# Designing an antibody against a putative collagen-binding domain

The starting design is an antibody Fv that lies across the strands and adjoining loops of its target, a putative collagen-binding domain-containing protein from a Phycisphaerales bacterium. All structures and effects described here come from computation, not experiment.

Target: MDEHLFNFYIAGIFEFAYLACDPGKAYALYFTDGGEIGLDLRKAGGRYSLRWIDIRTGKWKGEQTISGEKIVTIKAPGKGHWLAVIIGQ

Starting design: VH: EVQLVQSGAEVKKPGESLKISCKGSGYDFTEYNLHWVRQAPGQRLEWMGSIRTHNGKPAYNQKFKDRFVFSLDTSVSTAYLQISSLKAEDTAVYYCARIKNFILYYWGQGTTVTVSS VL: DIQMTQSPSSVSASVGDRVTITCSASQGIYDDLNWYQQKPGKAPKLLIYHDDTLESGVPSRFSGSGSGTDFTLTISSLQPEDFATYYCQYDDDDVLTFGGGTKLEIK

Residues are numbered sequentially along each chain, and antibody residues are marked heavy or light. The heavy chain covers the target's strand around E63, Q64 and T65. Acidic side chains in the light chain's loops meet target R51, R56, K59 and K61.

## Round 1: heavy H54->Q

What happens when glutamine replaces this CDR-H2 histidine?

Prediction: The change is predicted to be strongly deleterious. The histidine rests against target R47, T65 and Q89, whereas the variant cannot be placed reliably on the target. A flexible, polar amide may fill this spot poorly. The starting design stays.

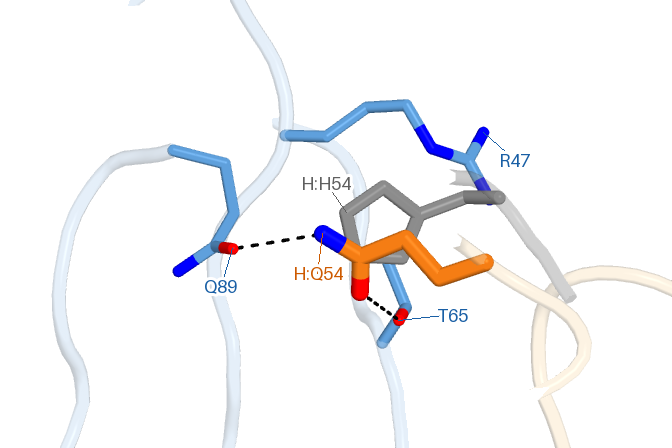
Heavy H54->Q beside target R47, T65 and Q89, with the old side chain gray, the new one orange and target residues blue. Each close-up shows one of several predicted models, with close polar atoms joined by dashes; the text counts only contacts that most of the models share.

## Round 2: light D92->F

How does an aromatic ring fare here in CDR-L3?

Prediction: A strongly deleterious effect is predicted, and the change is dropped. The aspartate forms a salt bridge with target K59. Phenylalanine cannot pair with that charge, which may explain why no convincing complex emerges.

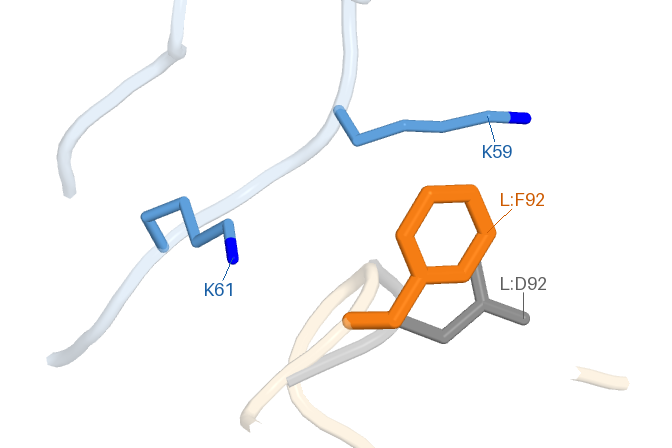
Light D92->F near target K59 and K61.

## Round 3: heavy R52->N and light D94->W

What follows from replacing a charged residue in each chain?

Prediction: The pair is predicted to be strongly deleterious and is not kept. Heavy R52 makes a salt bridge with target E63 and a hydrogen bond to Q89. Light D94 pairs with target R51 and hydrogen-bonds to the backbone at W60 and G62. Neither replacement can form a salt bridge, and the binding position becomes uncertain. Either change could be responsible.

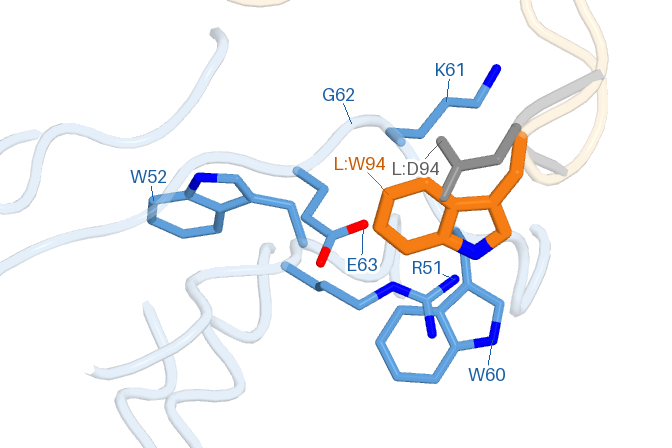
Light D94->W, overlaid on the earlier design's pose, near target R51, W60, K61 and G62.

## Round 4: light D32->N and light D94->G

What if two aspartates give way to uncharged residues?

Prediction: Strongly deleterious is the predicted result, so both aspartates stay. Light D32, in CDR-L1, pairs with target K61 but also sits near the like-charged D54. Asparagine would remove both attraction and repulsion, while glycine leaves nothing to reach target R51. No dependable complex is modelled, and the two effects cannot be separated.

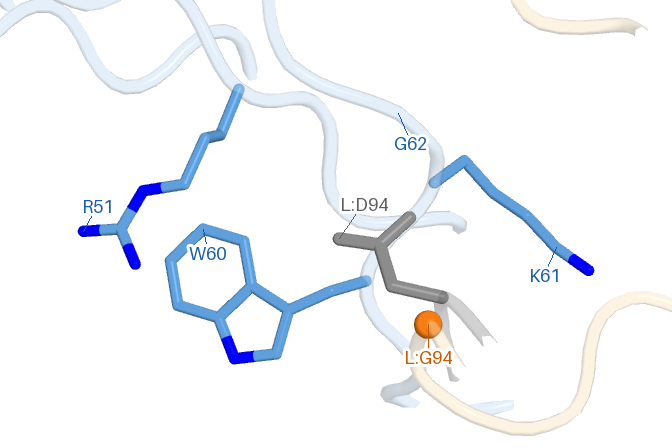
Light D94->G near target R51, W60, K61 and G62.

## Round 5: heavy F102->T and light Y30->Q

How do smaller, polar residues compare with two aromatic rings?

Prediction: Together they are predicted to be beneficial, and both are carried forward. In CDR-H3, heavy T102 retains the ring's contacts with target W52 and P77, and touches K61 in place of G62, E63 and Q64. Light Q30 still lies against target T57 but no longer against R56. Smaller side chains may let the loops settle more easily, though the contacts alone do not explain the gain.

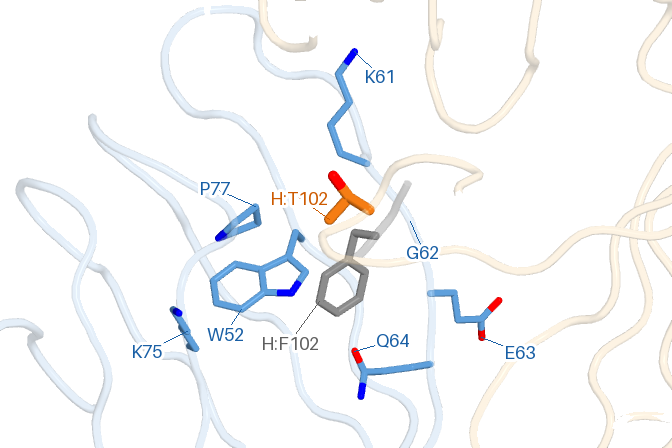
Heavy F102->T among target W52, K61, G62, E63, Q64 and P77.

## Round 6: light D32->G and light D92->E

What comes of removing one acidic side chain and lengthening another?

Prediction: This combination is predicted to be deleterious, and the round 5 design stands. Light G32 loses the salt bridge to target K61 and only grazes it. Light E92 still pairs with target K59, but light D93 loses its packing there, and light D94 loses its packing and backbone hydrogen bond with W60. Either change might have loosened CDR-L3.

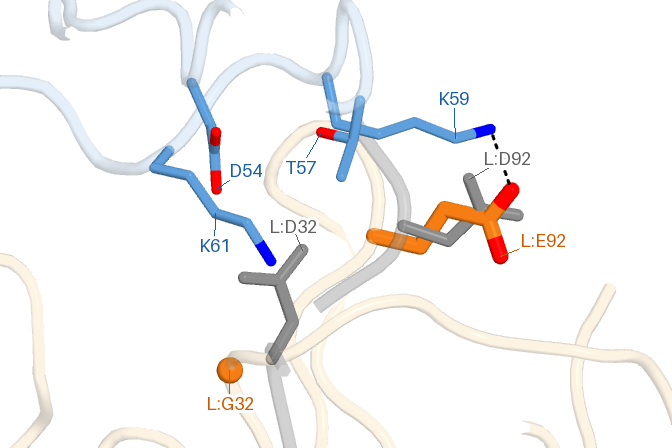
Light D32->G and D92->E near target D54, K59 and K61.

## Round 7: heavy Y32->G

What is the effect of glycine at this CDR-H1 position?

Prediction: It is predicted to be strongly deleterious, so the tyrosine remains. The ring leans on target Q64, and without it the model finds no settled arrangement. Glycine probably costs both that packing and some of the loop's rigidity.

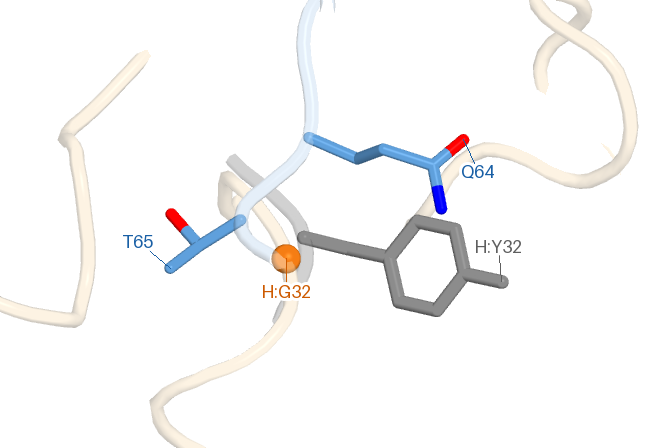
Heavy Y32->G beside target Q64 and T65.

## Round 8: heavy E31->I and light D92->N

How does the design respond to isoleucine and asparagine in place of two acids?

Prediction: The predicted effect is strongly deleterious, and neither is retained. Heavy E31 lies against target T65, and their backbones share a hydrogen bond that branched isoleucine might disturb. Light N92 lacks the charge that pairs with target K59. The variant has no trustworthy placement, so its contacts cannot show which matters more.

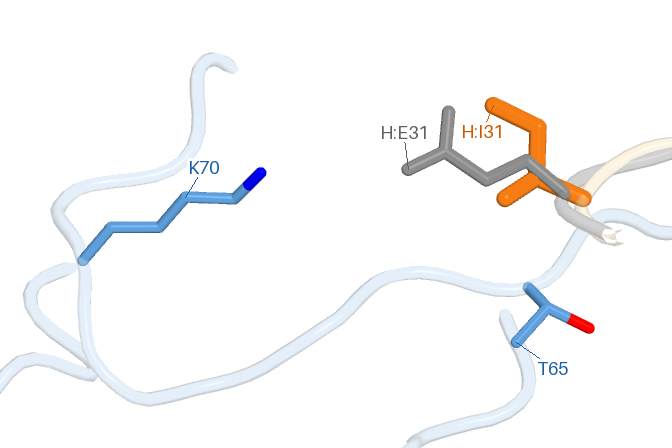
Heavy E31->I near target T65 and K70.

## Round 9: heavy H54->L, light D32->W and light H50->L

What do three hydrophobic replacements do together?

Prediction: The trio is predicted to be beneficial and joins the best design so far. Heavy L54 keeps the histidine's contacts with target R47, T65 and Q89, suggesting that compact bulk suits this spot. Light W32 hydrogen-bonds to target D54, where aspartate faced a like charge, and packs against K79 and W82. Light D31 takes over the salt bridge to K61.

In CDR-L2, light L50 rests on target G78 and K79, whereas histidine only brushed P77 and W82. Relieved repulsion and added packing plausibly help, but no single change can be credited.

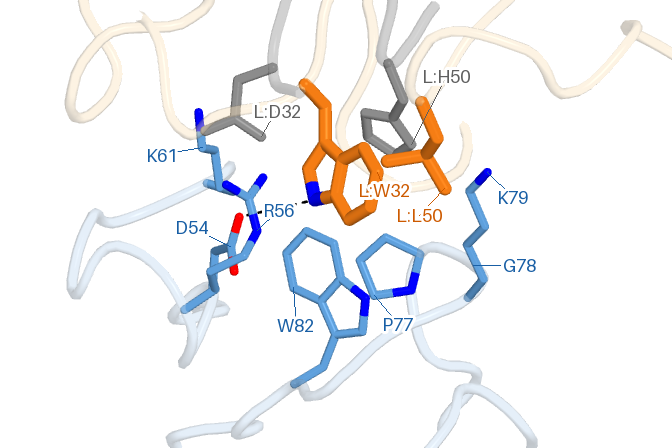
Light D32->W and H50->L among target D54, K61, G78, K79 and W82.

## Round 10: heavy R52->K and light D31->L

What about exchanging one base for another, and an acid for leucine?

Prediction: The pair is predicted to be neutral, leaving the round 9 design in place. Heavy K52 preserves the salt bridge with target E63 and the hydrogen bond to Q89, but loses one to T65. Light L31 makes no lasting contact, giving up both attraction to target K61 and repulsion from D54. These effects may roughly cancel.

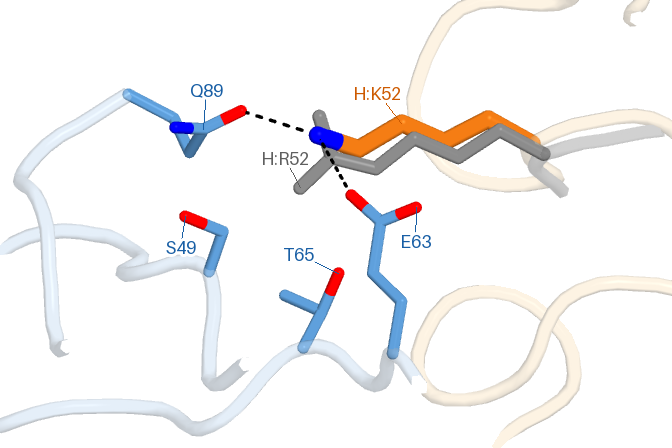
Heavy R52->K near target E63, T65 and Q89.

## Round 11: light D91->W

How does tryptophan fare at this CDR-L3 position?

Prediction: The change is predicted to be strongly deleterious and is discarded. Light D91 sits against target K61 and hydrogen-bonds to it through its own backbone. The variant yields no reliable complex, perhaps because the large ring crowds the lysine or reshapes the loop.

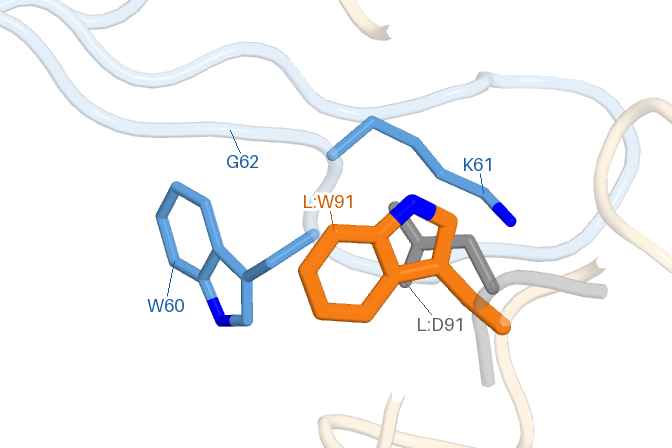
Light D91->W, overlaid on the earlier design's pose, near target W60, K61 and G62.

## Round 12: heavy D28->S, heavy L54->Y and light D93->A

What results from shrinking two residues while enlarging a third?

Prediction: A strongly deleterious outcome is predicted, and all three are set aside. Heavy D28 has only marginal contact with target R47, while heavy L54 packs on R47, T65 and Q89. Light D93 hydrogen-bonds to the backbone of target W60, which alanine's side chain cannot do. That loss, or crowding by tyrosine, could explain why the modelled fit becomes uncertain.

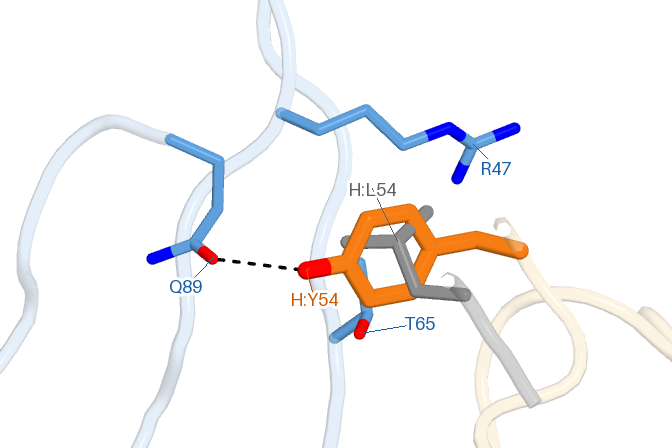
Heavy L54->Y beside target R47, T65 and Q89.

## Round 13: heavy N33->H

What happens when this CDR-H1 asparagine becomes histidine?

Prediction: The substitution is predicted to be strongly deleterious, so asparagine stays. Its hydrogen bond to target E63 gives way to simple packing. Heavy R52 also loses its packing on E63 and its hydrogen bond to Q89, suggesting that the larger ring upsets a closely fitted polar network.

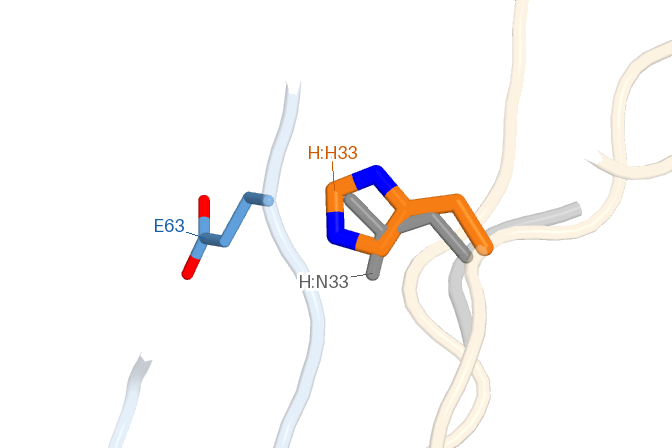
Heavy N33->H beside target E63.

## Round 14: light Q30->E

How does an acid compare with the matching amide in CDR-L1?

Prediction: Glutamate is predicted to be beneficial and is kept. Both residues hydrogen-bond to target R56 through their backbone, so direct contacts do not account for the difference. The negative charge may complement the nearby arginine at a distance.

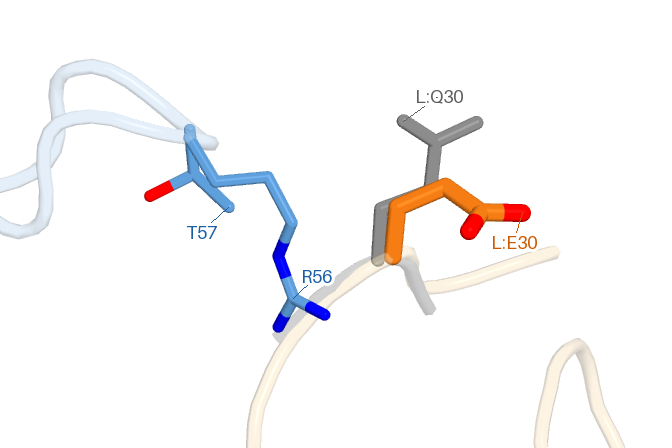
Light Q30->E near target R56 and T57.

## Round 15: heavy N101->M, heavy T102->W and light W32->N

What if two CDR-H3 residues grow while one in CDR-L1 shrinks?

Prediction: These changes are predicted to be strongly deleterious and are not adopted. Heavy N101 hydrogen-bonds to the backbone of target P77, a role methionine cannot fill. Tryptophan may crowd the space heavy T102 occupies beside target W52, K61 and P77. Light N32 is unlikely to match the packing of W32 on target R56, K79 and W82. No credible complex forms, and the cause cannot be narrowed down.

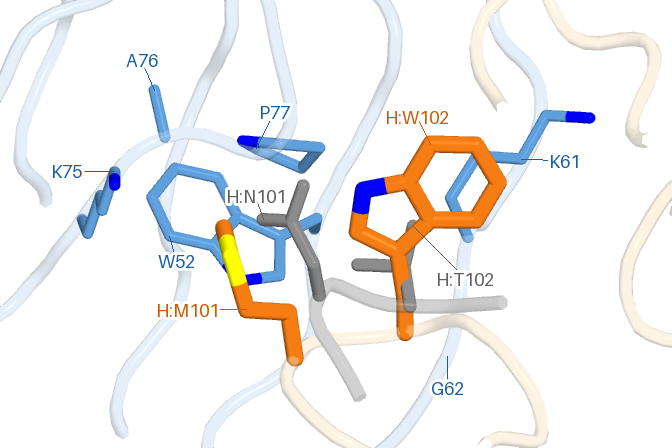
Heavy T102->W and N101->M near target W52, K61 and P77.

## The resulting design

The best design overall comes from round 14. It carries heavy H54->L and F102->T with light Y30->E, D32->W and H50->L. It is predicted to be much better than the start, with a confidently modelled interface.

Final design: VH: EVQLVQSGAEVKKPGESLKISCKGSGYDFTEYNLHWVRQAPGQRLEWMGSIRTLNGKPAYNQKFKDRFVFSLDTSVSTAYLQISSLKAEDTAVYYCARIKNTILYYWGQGTTVTVSS VL: DIQMTQSPSSVSASVGDRVTITCSASQGIEDWLNWYQQKPGKAPKLLIYLDDTLESGVPSRFSGSGSGTDFTLTISSLQPEDFATYYCQYDDDDVLTFGGGTKLEIK

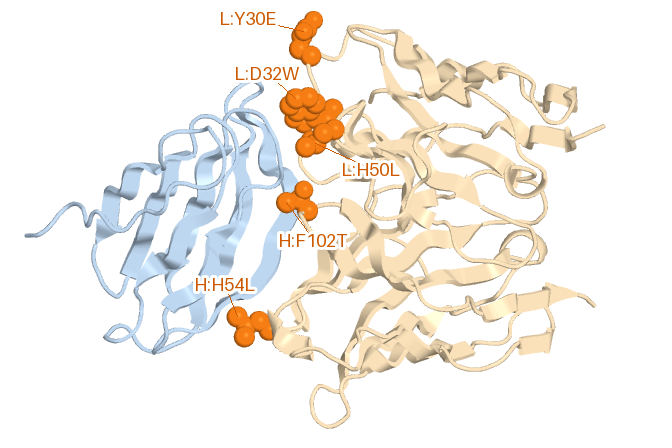
The final complex, with the target pale blue, the antibody pale orange and side chains that differ from the start as orange spheres.

## What this target wants

The predictions favor an acidic light chain facing the target's basic residues: light D92 for K59, D94 for R51, a small D91 against K61, and E30 near R56. Target D54 appears better served by a bulky hydrogen-bond donor, light W32, than by an acid, with light L50 packing on the nearby loop. Both arrived in one combination.

On the heavy side, the predictions favor N33 and a positive charge at position 52 around target E63, and the Y32 ring on Q64. Compact side chains appear to suit heavy positions 54 and 102, although L54 and T102 were never tested alone.

The clearest changes to avoid, each predicted to be strongly deleterious by itself, are large aromatics at light 91 or 92, glycine at heavy 32, histidine at heavy 33 and glutamine at heavy 54.